# Substitutions in a minibinder against PTS transporter subunit EIIB

The target is PTS transporter subunit EIIB from Bacillales.

Target sequence: MKYEQLAKDILKNVGGKENINSVFHCITRLRFKLKDENIANTKEIEKLDGVISVIKSGGQYQVVIGNHVPDVFSAVLE

Starting binder sequence: RKEEEKRELVEFIIRVIEEFLRQRRGERETRIARELLRRARRLLNSDFSEDDEELFRAALQLDDELMELFRER

A model of the two together, with the target as the first chain:
Amino acid sequence: MKYEQLAKDILKNVGGKENINSVFHCITRLRFKLKDENIANTKEIEKLDGVISVIKSGGQYQVVIGNHVPDVFSAVLE
Amino acid sequence: RKEEEKRELVEFIIRVIEEFLRQRRGERETRIARELLRRARRLLNSDFSEDDEELFRAALQLDDELMELFRER
């Protein structure tokens, strides 16, 4: 499983870095604040190997990854 | 496949709480973490055949509560 490729696929499908105000992570999730959530292709993200689910809550676009979330988060920042 | 991933998510949360408790913590943090651990272990032992979505939602709630706990020092 390649975390760099997963991060690239997530970034592409949330509309690229230009659509991202900020990104954080919790224990199991990446949490994006997106400029426009309608740009994000949620169905494509949910199909990615390594993504368990996508949750839109509290003004955040959350991608549930599980125990590899810190590695994916680091790759997103690069 | 998703059912197994949700169970693995709960197992991961348990390991994180156990590691949190191995470190030196205050009494409030320890009490909160032990309650969260009890809840996570109960979820893991649940019958998932009817309640996969409930298990997943509960695991996400534990994730939120742990994140809040980590934010407090």

All structures and effects on binding here are computed, with nothing measured in an assay.

## Arg15Lys and Phe70Leu

Suppose Arg15Lys and Phe70Leu are introduced into the binder. What happens to its binding?

Probably very little, so the starting design remains the parent, the best design so far and the base for the next step. Lys15 gives up arginine's glancing contact with target Asn67. Leu70 rests on target Ile27 as phenylalanine does, suggesting that either hydrophobic side chain can serve.

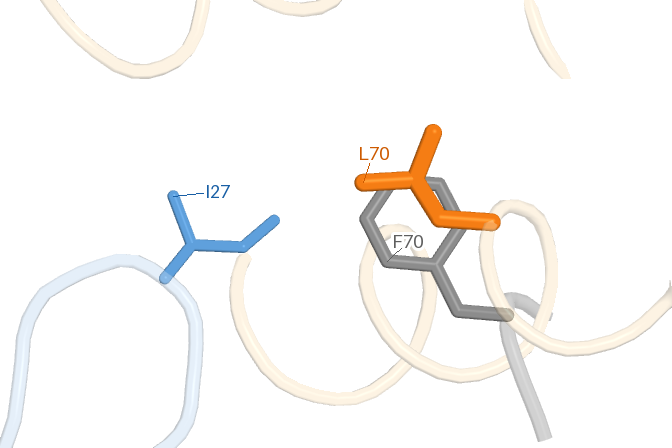
Phe70Leu beside target Ile27, with the old side chain in gray, the new one in orange and the target in blue. Only one of the repeated predictions is pictured each time, with dashes for its possible hydrogen bonds; a bond that most other predictions lack is treated as absent in the text.

## Phe12Met and Asp63Glu

If we introduce Phe12Met and Asp63Glu, should we expect the binder to improve?

No, expect no meaningful change, and the parent stays. Like aspartate, Glu63 hydrogen-bonds to the target backbone at Ile27 and Thr28, and forms a salt bridge with target Arg29. Met12 lacks the ring's contact with target Thr28, while binder Lys2, Ile13 and Phe70 also lose contacts. Small gains, such as binder Leu9 reaching target Gly66, may offset these losses.

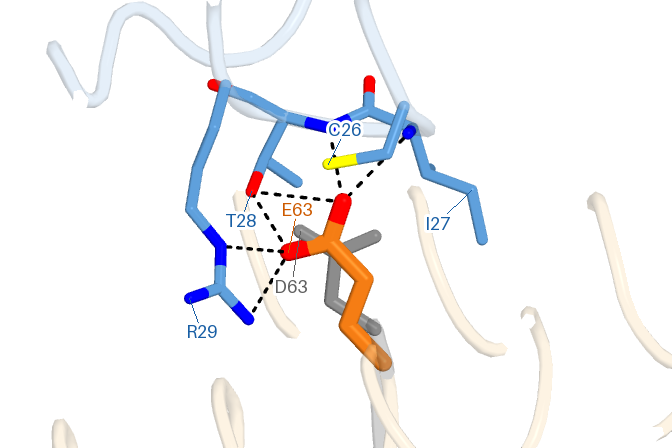
Asp63Glu with target Cys26, Ile27, Thr28 and Arg29.

## Glu54Arg and Asp63Glu

Does the variant with Glu54Arg and Asp63Glu show enhanced affinity over the parent?

Yes, predicted affinity is enhanced, and both substitutions carry forward. Glu63 again preserves the polar bonds to target Ile27, Thr28 and Arg29, and binder Met67 now reaches target Ile27. Position 54 has no lasting target contact with either side chain, so the contacts do not clearly explain why this pair outdoes the previous one.

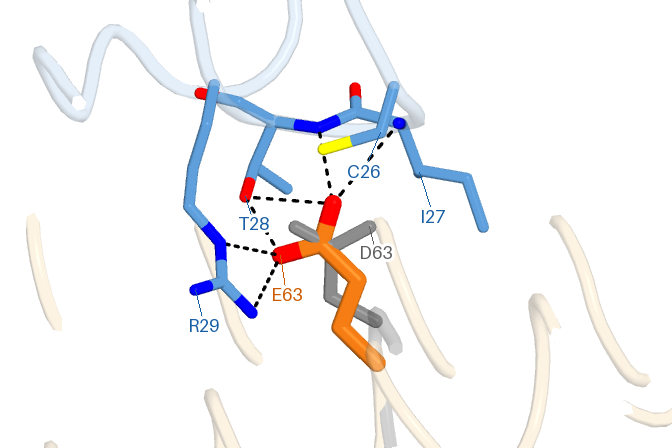
Asp63Glu beside the target stretch from Cys26 to Arg29.

## Leu66Pro

So if I introduce Leu66Pro, does binding go down?

Yes, predicted binding drops sharply, and the parent is kept. Leu66 lies against target Ile27, whereas the variant cannot be placed reliably on the target. Proline lacks the backbone NH that a helix needs, so it probably distorts the binder's third helix as well as removing a hydrophobic contact.

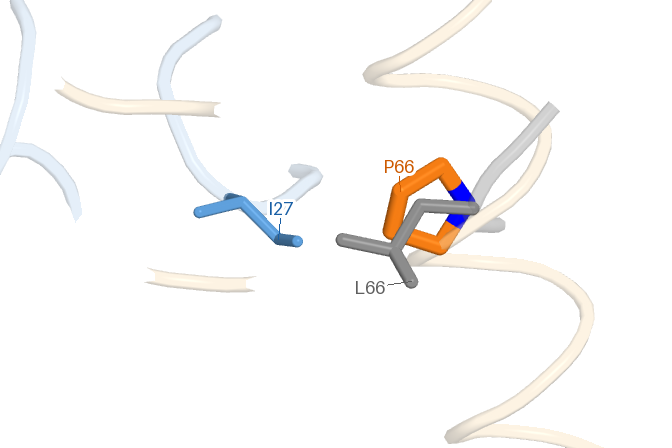
Leu66Pro next to target Ile27.

## Leu9Arg and Leu60Gln

Do Leu9Arg and Leu60Gln weaken or strengthen the binder's association with the target?

They are predicted to weaken it greatly and are discarded. In the parent, Leu9 touches target Thr28 and Ile52, and Leu60 touches target Arg29 and Ile55. No convincing complex emerges for the variant. Burying charged or polar groups on this largely nonpolar surface is probably costly, though either substitution could be responsible.

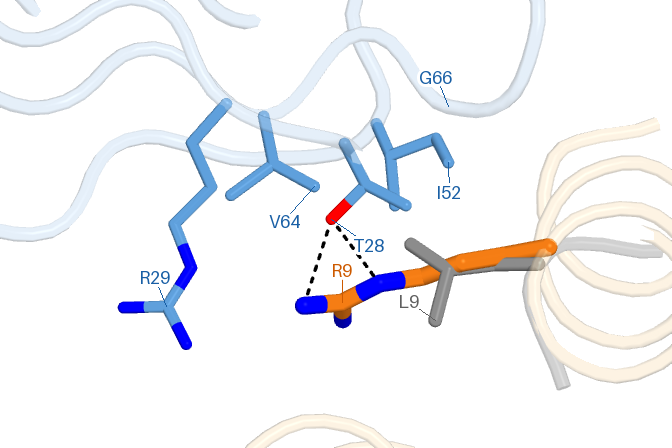
Leu9Arg among target Thr28, Arg29, Ile52, Val64 and Gly66.

## Glu5Asp, Lys6Ile and Glu63Gln

Do Glu5Asp, Lys6Ile and Glu63Gln leave the binder's affinity intact?

No, computed affinity falls steeply, and the parent stands. Binder Glu5 and Lys6 both lean on target Ile52, but the variant's placement is too uncertain to show new contacts. Gln63 lacks the charge for the salt bridge with target Arg29, a plausible cause that this step does not isolate.

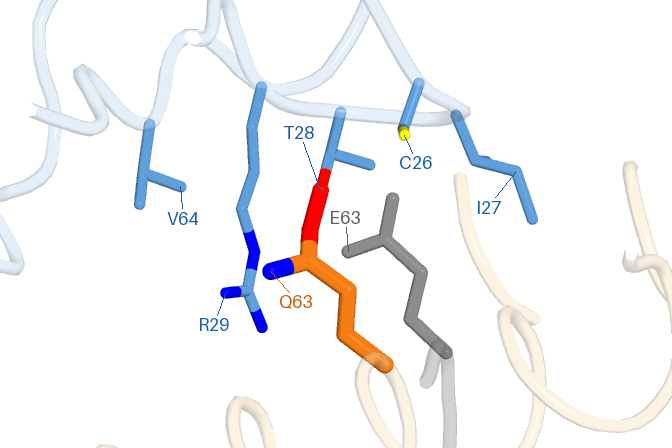
Glu63Gln with target Cys26, Ile27, Thr28, Arg29 and Val64.

## Glu50Arg and Met67Glu

Suppose the binder receives Glu50Arg and Met67Glu. What happens to its binding?

It likely improves, and this variant becomes the parent. Glu67 retains methionine's packing against target Cys26 and Ile27 and adds a hydrogen bond to the Ile27 backbone. A carboxylate suits an exposed backbone NH, which may explain the gain. Position 50 has no steady partner on the target before or after, but its charge reversal could contribute.

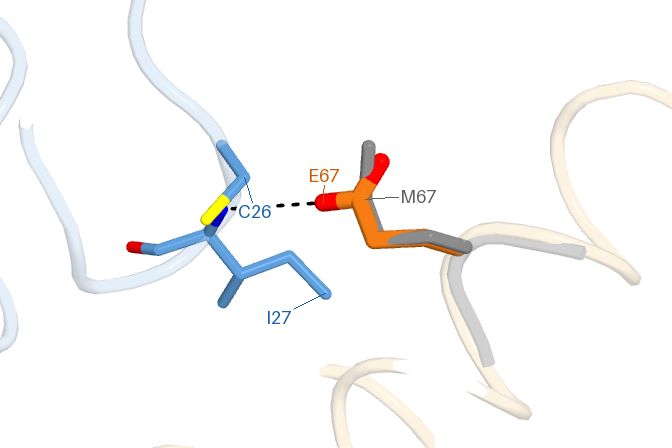
Met67Glu beside target Cys26 and Ile27.

## Ile13Leu, Asp52Gly and Arg73Gln

If we introduce Ile13Leu, Asp52Gly and Arg73Gln, should we expect the binder to improve?

Yes, improvement is expected, and all three are kept. Ile13 only grazes target Thr28, whereas Leu13 settles against target Ile27, and binder Glu63 gains packing on target Arg29. Leucine's different branching may fit better, although the substitutions at binder positions 52 and 73, both off the interface, cannot be ruled out.

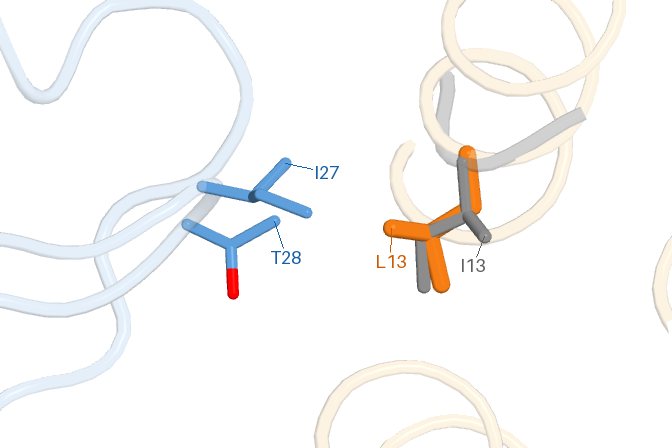
Ile13Leu near target Ile27 and Thr28.

## Phe56Val

Does the Phe56Val variant show enhanced affinity over the parent?

Yes, modelled affinity is enhanced, making this the new parent. Phe56 covers target Ile52, Ser53 and Val64, while Val56 touches only Ile52. Meanwhile binder Leu9 reaches target Val64 and binder Leu13 reaches target Thr28, though binder Lys6 and Glu63 lose some packing. Removing the bulky ring may let the first helix seat better.

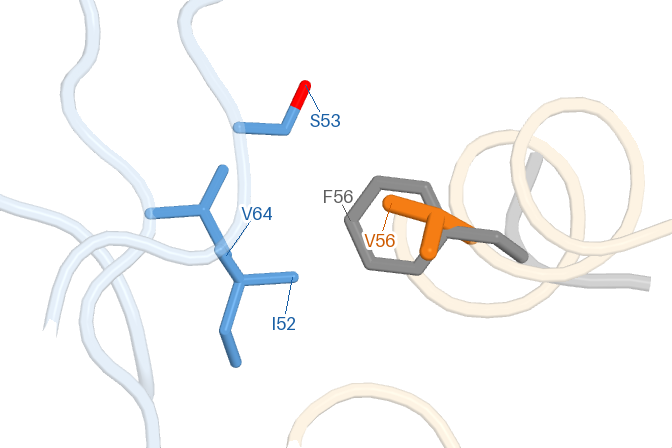
Phe56Val with target Ile52, Ser53 and Val64.

## Leu13Met and Leu60Phe

So if I introduce Leu13Met and Leu60Phe, does binding go down?

Yes, it is predicted to drop a long way, so neither is kept. The parent's Leu13 meets target Thr28, and its Leu60 nestles among target Arg29, Ile55 and Val64. The variant has no dependable bound arrangement. A rigid ring at position 60 may be too large, but Met13 could share the blame.

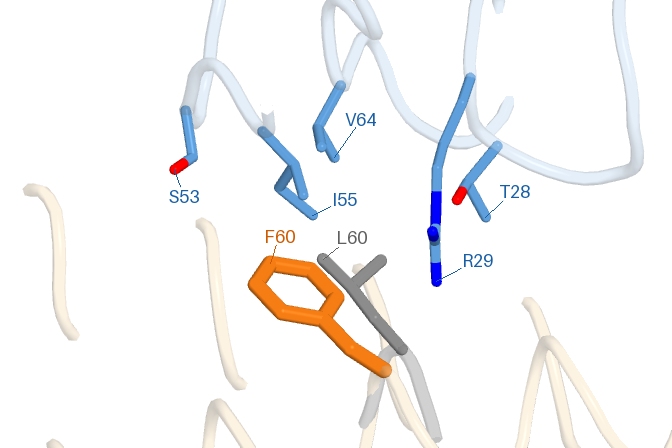
Leu60Phe among target Thr28, Arg29, Ser53, Ile55 and Val64.

## Leu62Ile and Glu67His

Does the variant with Leu62Ile and Glu67His weaken or strengthen the association?

It weakens the predicted association, and the parent is retained. In this parent, Glu67 packs against target Cys26 and Ile27, bonds to the Ile27 backbone and forms a salt bridge with target Arg31. His67 maintains none of these. That loss is the likelier cause, since binder position 62 makes no stable target contact either way.

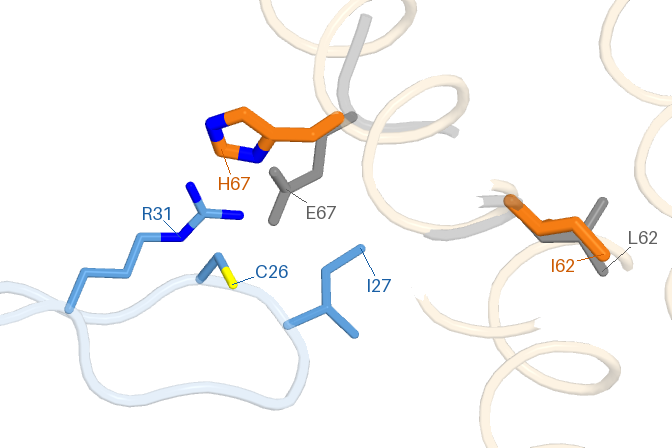
Glu67His and Leu62Ile, shown with target Cys26, Ile27 and Arg31.

## Lys6Gly, Phe12Leu and Glu67His

Do Lys6Gly, Phe12Leu and Glu67His leave affinity intact?

No, expected affinity drops, and the set is left behind. Gly6 loses a faint contact with target Ile52. Leu12 keeps target Ile27 and Asn67 but misses Thr28 and Gly66, and His67 merely brushes target Arg31. Both His67 variants fare worse, which points to the value of glutamate without proving it.

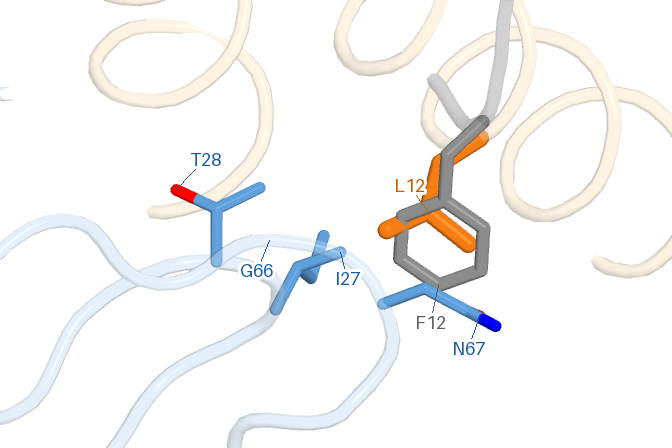
Phe12Leu with target Ile27, Thr28, Gly66 and Asn67.

## Lys2Tyr, Lys6Trp and Leu9Tyr

Suppose Lys2Tyr, Lys6Trp and Leu9Tyr enter the binder together. What happens to its binding?

It probably weakens severely, so the parent is unchanged. There, Lys2 hydrogen-bonds to the target backbone at Glu46, Leu48 and Val51, Lys6 skims target Ile52, and Leu9 fits among target Thr28, Ile52 and Val64. The variant's own contacts cannot be assigned with confidence, but its large aromatic rings may crowd the first helix off the target.

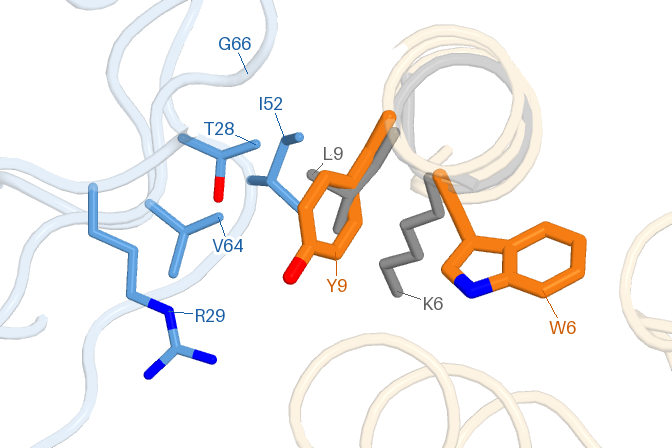
Leu9Tyr and Lys6Trp with target Thr28, Arg29, Ile52, Val64 and Gly66.

## Glu5Met and Leu60Met

If we introduce Glu5Met and Leu60Met, should we expect the binder to improve?

Yes, expect improvement, and both pass into the parent. Met5 still touches target Ile52, giving up a hydrogen bond to the target's Gly50 backbone but removing a negative charge near target Asp49. Met60 keeps leucine's packing on target Arg29, Ile55 and Val64 and shows a backbone hydrogen bond to Arg29. Less repulsion, a more adaptable side chain or both may help.

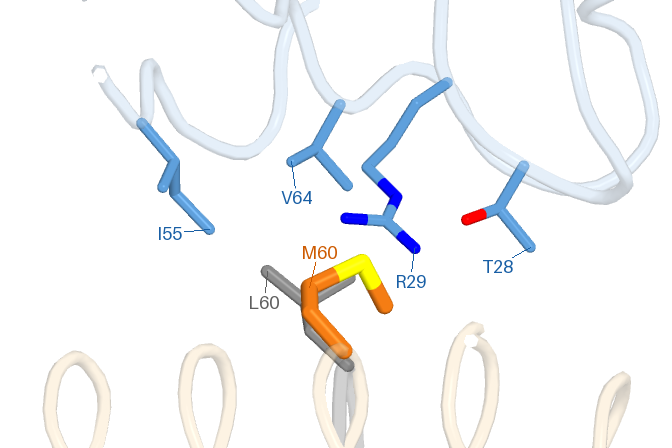
Leu60Met among target Thr28, Arg29, Ile55 and Val64.

## Met5Phe and Met60Leu

Does the variant with Met5Phe and Met60Leu show enhanced affinity over the parent?

No, predicted affinity is diminished, so both methionines stay. Phe5 still meets target Ile52, and Leu60 has the same partners as Met60, including the backbone hydrogen bond to target Arg29. That bond therefore does not require methionine, and the contacts leave the decline unexplained.

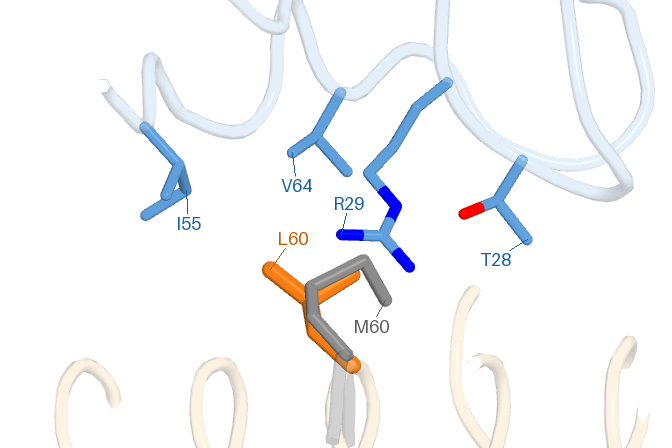
Met60Leu with target Thr28, Arg29, Ile55 and Val64.

## Glu63Lys and Leu66Val

So if I introduce Glu63Lys and Leu66Val, does binding go down?

Yes, modelled binding drops heavily, and the pair is rejected. With no trustworthy complex for the variant, the parent supplies the clues. Lys63 would put a positive charge beside target Arg29 and could not accept the hydrogen bonds that glutamate does. Val66, shorter and less suited to a helix, may also loosen the contact with target Ile27.

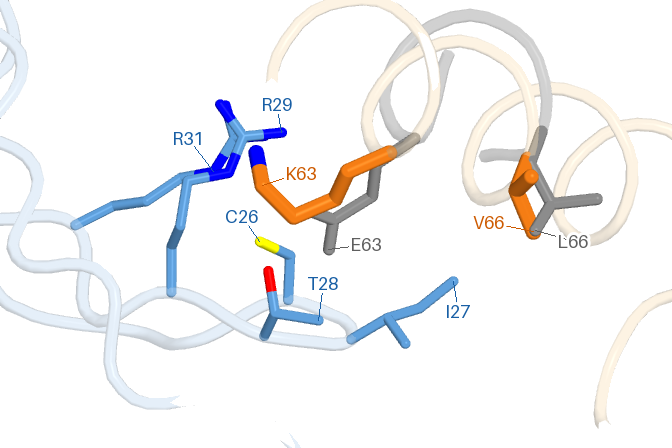
Glu63Lys and Leu66Val laid onto the parent's pose, with target Cys26, Ile27, Thr28, Arg29 and Arg31.

## Glu27Lys, Ser46Gly and Ser49Ala

Do Glu27Lys, Ser46Gly and Ser49Ala in the binder weaken or strengthen the association?

They are predicted to do neither, and the parent stays. None of these binder positions holds a target contact before or after, which probably explains their tolerance.

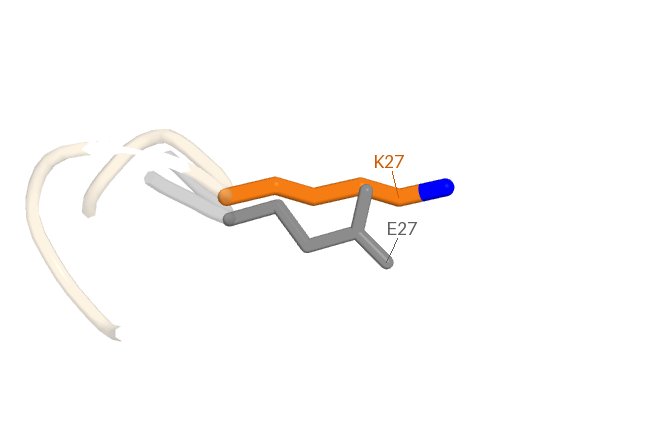
Glu27Lys in the binder, with no target residue near enough to draw.

## What this target wants from a binder

The best design overall comes from the Glu5Met and Leu60Met step and also carries Ile13Leu, Glu50Arg, Asp52Gly, Glu54Arg, Phe56Val, Asp63Glu, Met67Glu and Arg73Gln. It is predicted to bind far better than the start, with a confidently modelled interface.

Its sequence: RKEEMKRELVEFLIRVIEEFLRQRRGERETRIARELLRRARRLLNSDFSRDGERLVRAAMQLEDELEELFREQ

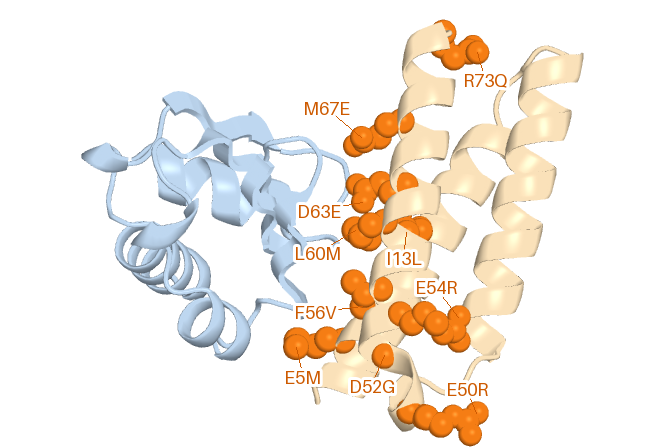
The whole final complex, with the target in pale blue, the binder in pale orange and side chains that differ from the start as orange spheres.

The predictions favor acidic side chains on the binder's third helix. Glu63 and Glu67 hydrogen-bond to the target loop around Ile27 and, with binder Asp64, pair with target Arg29 and Arg31. Aspartate makes similar bonds at position 63.

They also favor moderately sized hydrophobic side chains across target Thr28, Ile52, Ile55 and Val64, supplied by binder Met5, Leu9, Leu13 and Met60. At binder position 56, valine is preferred to phenylalanine, the only gain traced to a single substitution. Binder Phe12, Val16, Leu66 and Phe70 surround target Ile27.

The predictions argue against proline at binder position 66. With less certainty, because the substitutions come in groups, they also argue against losing the acid at 63 or 67 and against placing polar groups or large aromatic rings at 9 and 60.